# An antibody Fv against a UPF0033 domain-containing protein

The target is a UPF0033 domain-containing protein from unclassified Candidatus Omnitrophota.

Target sequence: MTGMQDAAVMTVDVRDMTCAQALAVVARAISHRANGQRLHVLYNAQDVKRDLMVWAADRGVKMSEAGPDRLQVHR

Starting Fv, numbered sequentially along each chain: VH: QVQLVQSGAEVKKPGASVKVSCKAFGYTSTSYRMHWVRQAPGQGLEWVGWINPSDGGTNYAQKFQGRVTMTRDTSISTAYMELSRLRSDDTAVYYCARPLVSKTDPEIWGQGTMVTVSS VL: DIQMTQSPSSVSASVGDRVTIACRASESIGLLLNWYQQRPGKAPQLLIYAADVLASGVPSRFSGSGSGTDFTLTINSLQPEDFATYYCQQEFGLPLTFGGGTKLEIK

Predicted complex (target, then binder):
């Protein structure tokens, strides 16, 4: 039983999106979150995951796996 | 119920300042940027700027730079927009808005605050 | 600043009609375009984000399309509650900018 309160995580769902849609949706979510707000991305396609990870690296956005079919976007 | 509630209408003379408040209910206000958008009577929408309530960081449209100040008080989940050196073309409804970040976190707008600047 | 041009500025249509509203950006904005509906006396409401993603609760008769500089909002089978003003808005660059609006009126 944990006694820790986790900060709320915003979840952005890009399942069933094209790579172009997913990139746009994730980019806009990052531009609208408050600084330091944790963001998770739900995906269900490996090409979307790959393209998001490449995009994040190119933009200096820290993005990593956060579980099955889920990425996290760091500050 | 997620809601943004703004302060009431203001009537000001040219050269004065106005400070509009926007209180957030039903969500963690430090999780989202807060946008301010205005609309002159019978006109379109104009973005004024945003504030990051987590750290107080701001970005203002260039035409308001030097006249607008956005602040927040996180203890009462309230954002503020202050516009100084008012002139008649600042007459508008001023809105605060929490942007959509994900489909489960919909975009929410305040009810608007009418600011009338008349000589 | 990225300028957003909407056309037409107004349109008259009947219930059941299909209506198309155009929006052009002065430079490429990718897919970073929103569509808003504003009913008289009300705050704007987000209809579509990321060019073609419907916000929650928005009826499927609304759709968006386009990328780069040219974007379209389409309303299929117009309903009485759809008579409002529609704005496009880019969020690719700061300052965020809106189109001039399209007023949709009942014929």
């Amino acid at each position: 039983m944990t006694g820790m309160q986790d900060a709320a995580v915003m979840t952005v769902d890009v399942r069933d999106m094209t790579c172009a849609q997913a990139l746009a949706v994730v980019a806009r979510a990052i531009s609208h979150r408050a600084n330091g707000q944790r963001l998770h991305v739900l995906y269900n396609a490996q090409d979307v995951k790959r393209d998001l990870m490449v995009w994040a690296a190119d933009r200096g956005v820290k993005m990593s796996e956060a579980g099955p079919d889920r990425l996290q976007v760091h500050r | 119920q997620v809601q943004l509630v703004q302060s009431g209408a203001e009537v000001k003379k040219p050269g004065a300042s106005v400070k509009v408040s926007c209180k957030a209910f039903g969500y963690t206000s430090t999780s989202y940027r807060m946008h301010w958008v205005r609309q002159a009577p019978g006109q379109g929408l104009e973005w004024v700027g945003w504030i990051n309530p987590s750290d107080g960081g701001t970005n203002y449209a260039q035409k308001f730079q030097g006249r607008v100040t956005m602040t927040r008080d996180t203890s009462i989940s309230t954002a503020y927009m202050e516009l100084s050196r008012l002139r008649s073309d600042d007459t508008a409804v001023y809105y605060c808005a929490r942007p959509l970040v994900s489909k489960t976190d919909p975009e929410i707008w305040g009810q608007g605050t009418m600011v009338t600047v008349s000589s | 600043d990225i300028q957003m041009t909407q056309s037409p500025s107004s349109v008259s249509a009947s219930v059941g009609d299909r209506v198309t509203i155009a929006c052009r950006a002065s430079e490429s904005i990718g897919l970073l375009l929103n569509w808003y509906q504003q009913r008289p006396g009300k705050a704007p409401q987000l209809l579509i984000y990321a060019a073609d993603v419907l916000a929650s609760g928005v009826p499927s008769r609304f759709s968006g399309s386009g990328s780069g500089t040219d974007f379209t909002l389409t309303i299929n089978s117009l309903q009485p509650e759809d008579f409002a003003t529609y704005y496009c808005q880019q969020e690719f660059g700061l300052p965020l900018t809106f189109g001039g609006g399209t007023k949709l009126e009942i014929k």

All structures and effects on binding described here come from computation, not measurement.

## The light-chain edge and the target's loop

The first trial makes the light-chain substitution Y49W, which on its own is predicted to disfavor binding strongly. In the starting design, this framework tyrosine rests against Arg28 of the target's helix. With tryptophan, the complex cannot be modelled reliably. The larger ring may not fit beside the arginine, though no dependable structure confirms this.

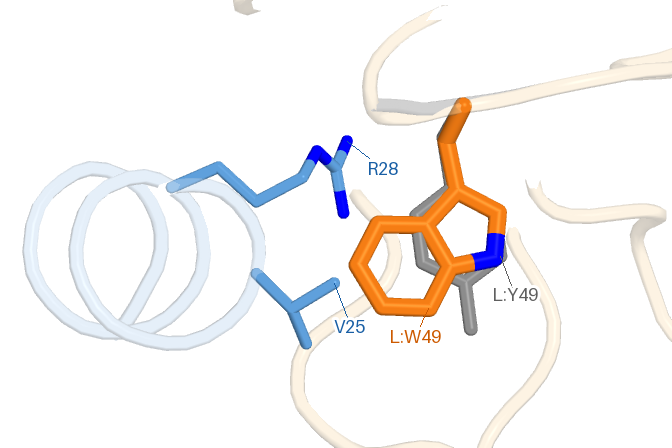
Light-chain Y49W laid onto the starting pose near target Val25 and Arg28, with the old side chain gray, the new one orange and target residues blue. Each close-up shows one of several predicted models, with close polar atoms joined by dashes; some don't hold up in repeat predictions, and the text doesn't count them.

Between the starting design and its light-chain V53I variant, the better predicted binder is the variant, by a wide margin. Val53 in CDR-L2 only grazes target Val25. Isoleucine also reaches target Met17, and light-chain Leu31 gains a contact with target Gln21. The extra carbon probably extends a hydrophobic patch. This variant becomes the parent, the best design so far, on which further substitutions are made.

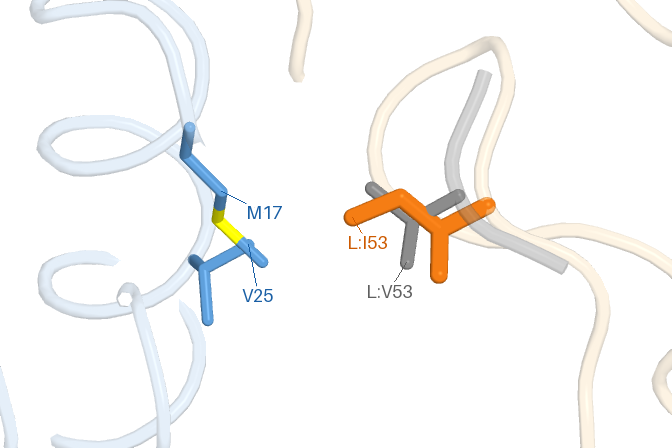
Light-chain V53I with target Met17 and Val25.

Carrying heavy-chain S54I, the Fv is predicted to bind far more weakly than the parent. Ser54 in CDR-H2 hydrogen-bonds to the backbone of Asn35 in a target loop. Isoleucine loses that bond and lies against target Ala34, as heavy-chain Pro53 now does too. A branched, nonpolar side chain may sit poorly at this polar site despite the added packing.

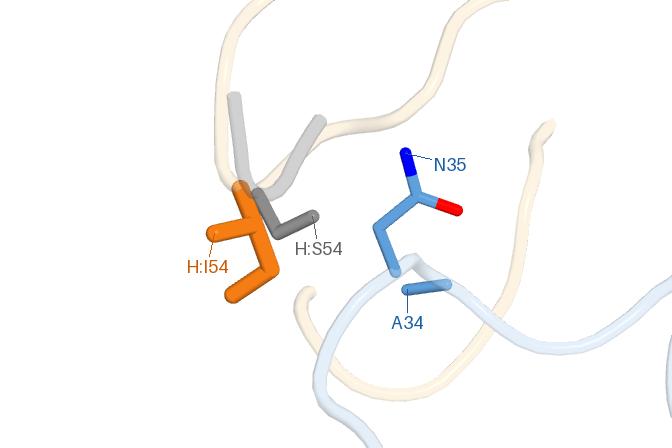
Heavy-chain S54I with target Ala34 and Asn35.

## Along the target's helix

Taken on its own, heavy-chain L100Y appears in the prediction to disfavor binding heavily. Leu100 in CDR-H3 hydrogen-bonds to target Arg28 through its backbone, and the variant yields no trustworthy arrangement of the complex. Tyrosine has the same backbone atoms, so the difficulty may lie in accommodating its ring without disturbing the loop.

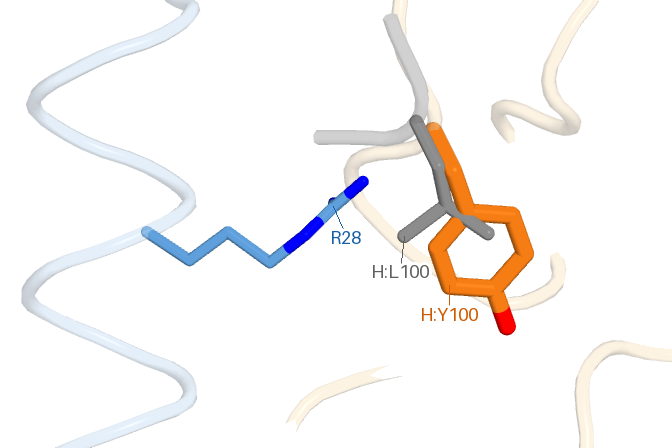
Heavy-chain L100Y with target Arg28.

Of the parent and the light-chain A50L variant, the parent is expected to bind much better. Ala50 in CDR-L2 lightly touches target Ala24 and Val25, whereas with leucine the placement of the Fv becomes uncertain. The helix probably passes too close to leave room for a larger side chain.

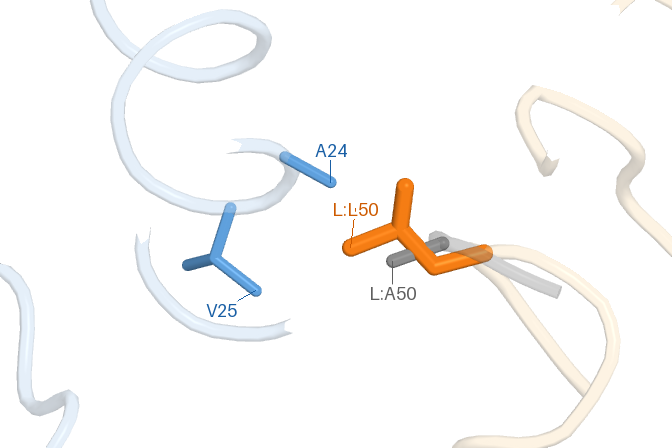
Light-chain A50L with target Ala24 and Val25.

With heavy-chain V101I, the modelled interaction is stronger than the parent's. Val101 in CDR-H3 nestles among target Met10, Ala29 and His32, between strand and helix. Isoleucine keeps these contacts and adds target Arg33, suggesting that it fills the space more fully while preserving valine's branched shape. V101I joins light-chain V53I in the parent.

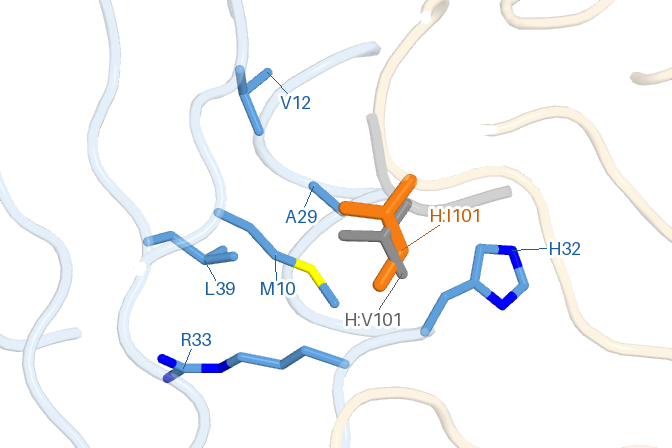
Heavy-chain V101I with target Met10, Val12, Ala29, His32, Arg33 and Leu39.

By itself, heavy-chain H35Y is predicted to disfavor binding. His35 in CDR-H1 forms a hydrogen bond with target His32, which tyrosine merely brushes. Hydrogen bonds depend on distance and direction, and the longer side chain probably puts its polar group out of position.

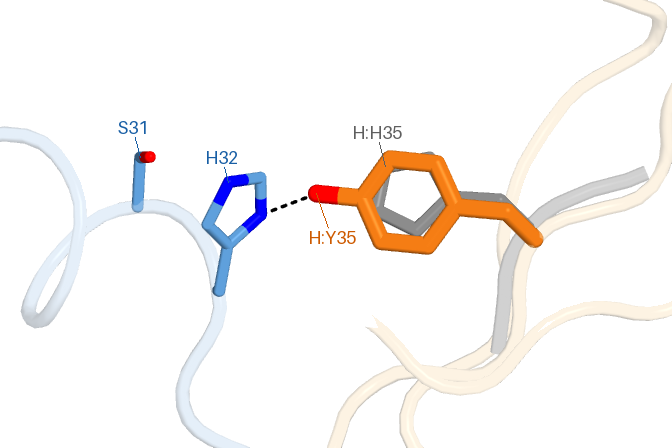
Heavy-chain H35Y with target Ser31 and His32.

## The flanks at target Asn35 and Ala24

When the heavy-chain D55Q variant is set against the parent, computed binding greatly favors the parent. Asp55 in CDR-H2 lies against target Asn35 and hydrogen-bonds to it. Glutamine retains only a glancing contact, and heavy-chain Ser31 loses its packing against target Gln37. Either the added length or the missing charge could be responsible.

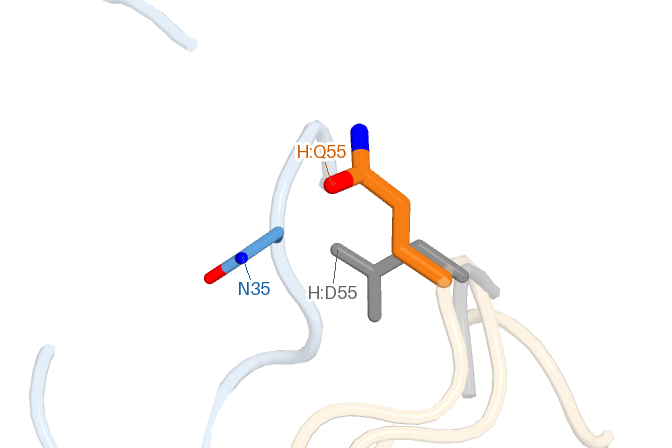
Heavy-chain D55Q with target Asn35.

Carrying light-chain L32E, the Fv forms a weaker predicted interaction than the parent does. Leu32 in CDR-L1 covers target Ala24, while glutamate finds no lasting partner, even with target Arg28 nearby. A carboxylate seems a poor replacement for a hydrocarbon surface opposite alanine's methyl group.

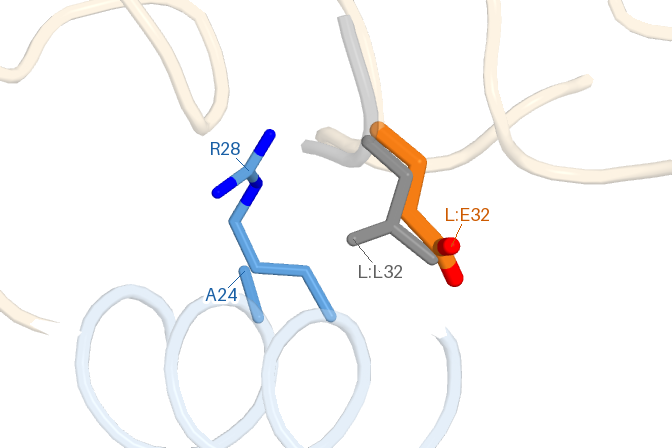
Light-chain L32E with target Ala24 and Arg28.

Light-chain A50G, taken alone, is computed to impair binding severely. Glycine gives up alanine's light contacts with target Ala24 and Val25 and allows the backbone more freedom. Since leucine also fares badly here, the position appears to need a small side chain that fills a narrow gap without crowding it.

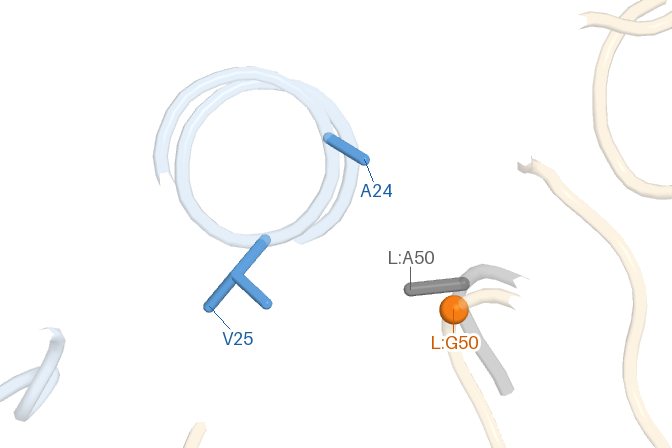
Light-chain A50G with target Ala24 and Val25.

Of the parent and the heavy-chain N52D variant, the better predicted binder is the variant. Like asparagine, aspartate at this CDR-H2 position sits against target Ala34 and Asn35 and hydrogen-bonds to the latter's backbone. It adds a bond to the Asn35 side chain, as does heavy-chain Arg33. Some packing is lost, between heavy-chain Arg33 and target Ser31 and between heavy-chain Asp55 and target Asn35. The richer polar network plausibly outweighs these losses, and N52D is carried forward.

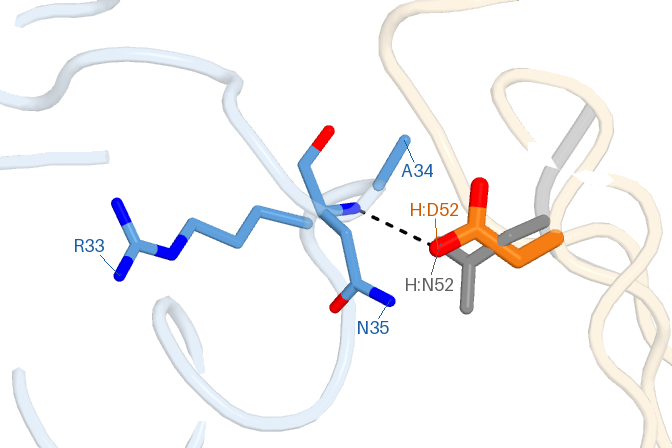
Heavy-chain N52D with target Arg33, Ala34 and Asn35.

## The heavy-chain face at target His32 and its neighbors

With heavy-chain P99N, the expected interaction is far weaker than the parent's. Both proline and asparagine at this CDR-H3 position lean on target His32, and the only contact lost is between light-chain Leu31 and target Gln21. The contacts do not readily explain so large an effect. Proline's rigid ring may help hold the loop in shape.

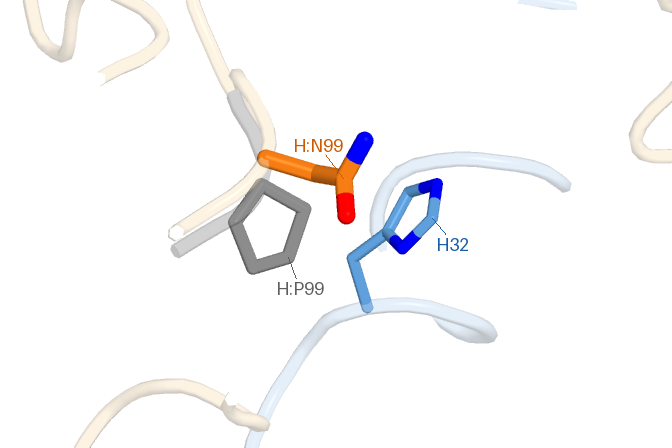
Heavy-chain P99N with target His32.

On its own, heavy-chain Y32D sharply reduces predicted binding. Tyr32 in CDR-H1 lies against target Met10, and with aspartate no reliable model of the complex emerges. Aromatic rings pair well with methionine, and a short, charged side chain probably cannot supply that surface.

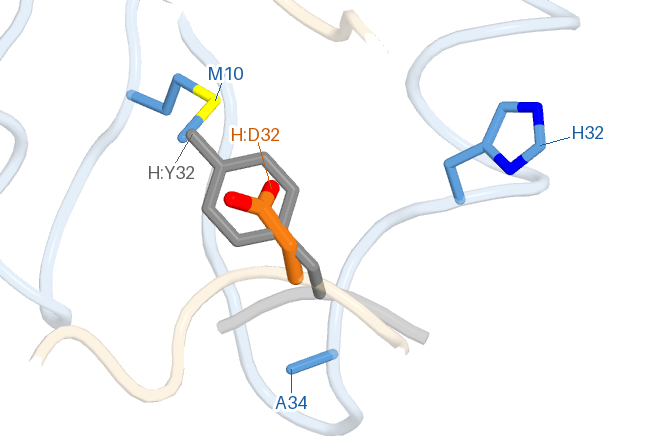
Heavy-chain Y32D with target Met10, His32 and Ala34.

Between the parent and the heavy-chain R33P variant, the parent is by far the better modelled binder. This CDR-H1 arginine hydrogen-bonds to the backbones of target Ser31 and Arg33 and to target Asn35, while its own backbone pairs with that of target His32. Proline still touches target His32 and Arg33 but makes none of these bonds. Heavy-chain Ser31 also loses its backbone bond to target Ala34 and its packing against target Gln37, and light-chain Leu31 parts from target Gln21. New packing between heavy-chain Leu100 and target Arg28 does not appear to compensate. The likely cause is that proline has neither a backbone NH nor a polar side chain.

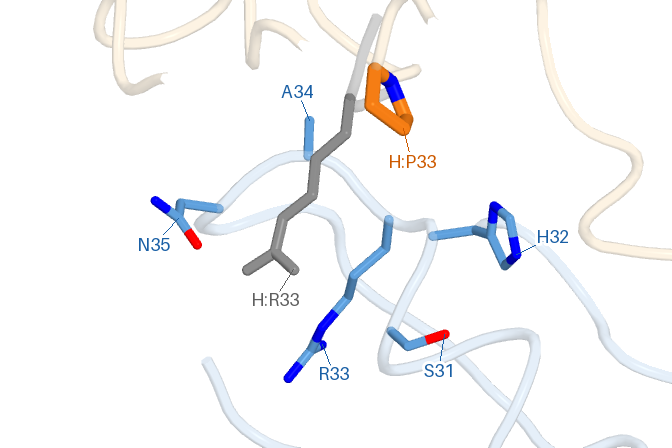
Heavy-chain R33P with target Ser31, His32, Arg33, Ala34 and Asn35.

Carrying heavy-chain S54Q, the Fv roughly matches the parent in predicted binding, and the parent is retained. Glutamine loses serine's bond to the backbone of target Asn35 and only skims that residue and target Ala34. The bond therefore seems dispensable, at least with heavy-chain Asp52 present. The earlier penalty for isoleucine may owe more to its branching or nonpolar character.

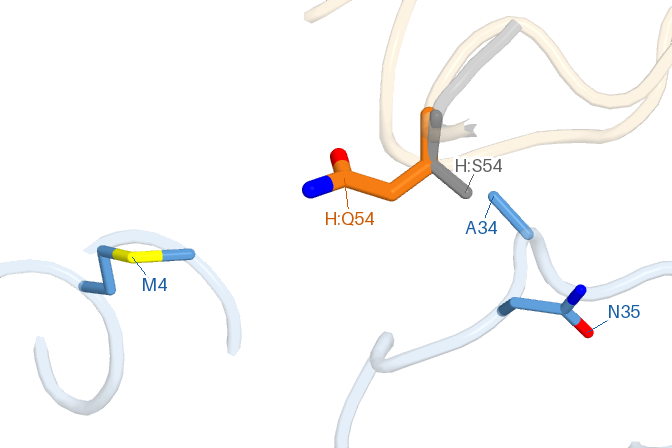
Heavy-chain S54Q with target Met4, Ala34 and Asn35.

## The interface as a whole

The highest-ranked design combines light-chain V53I with heavy-chain N52D/V101I. It is predicted to bind far better than the starting Fv, and its interface is modelled with confidence.

Final Fv: VH: QVQLVQSGAEVKKPGASVKVSCKAFGYTSTSYRMHWVRQAPGQGLEWVGWIDPSDGGTNYAQKFQGRVTMTRDTSISTAYMELSRLRSDDTAVYYCARPLISKTDPEIWGQGTMVTVSS VL: DIQMTQSPSSVSASVGDRVTIACRASESIGLLLNWYQQRPGKAPQLLIYAADILASGVPSRFSGSGSGTDFTLTINSLQPEDFATYYCQQEFGLPLTFGGGTKLEIK

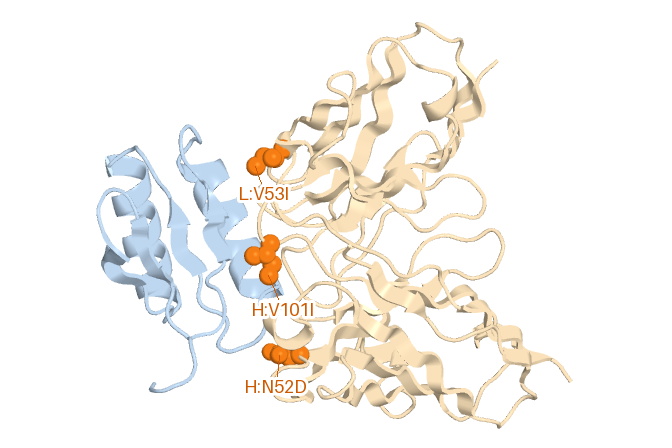
The final complex, with the target pale blue, the Fv pale orange and side chains that differ from the start shown as orange spheres.

The predictions favor a binder that fits closely along the target's helix and adjacent strand. On the heavy chain, this means aromatic Tyr32 against target Met10, Ile101 between target Met10 and Ala29, Pro99 against target His32, and Leu100 with its backbone at target Arg28. On the light chain, it means nonpolar Leu32 and small Ala50 by target Ala24, Ile53 against target Met17, and Tyr49 against target Arg28. Light-chain Glu91 forms a salt bridge with that arginine, although no trial tests it.

From target His32 to Asn35, the predictions favor well-placed polar groups: heavy-chain Arg33 and His35, and the short carboxylates of heavy-chain Asp52 and Asp55. Heavy-chain position 54 accepts serine or glutamine, but isoleucine is disfavored. The models also argue against larger rings beside the helix, acidic residues in place of nonpolar contacts, either leucine or glycine at light-chain position 50, and removing proline from heavy-chain position 99 or introducing it at 33. The favored substitutions are modest ones that keep a residue's existing contacts and add a little reach or another hydrogen bond.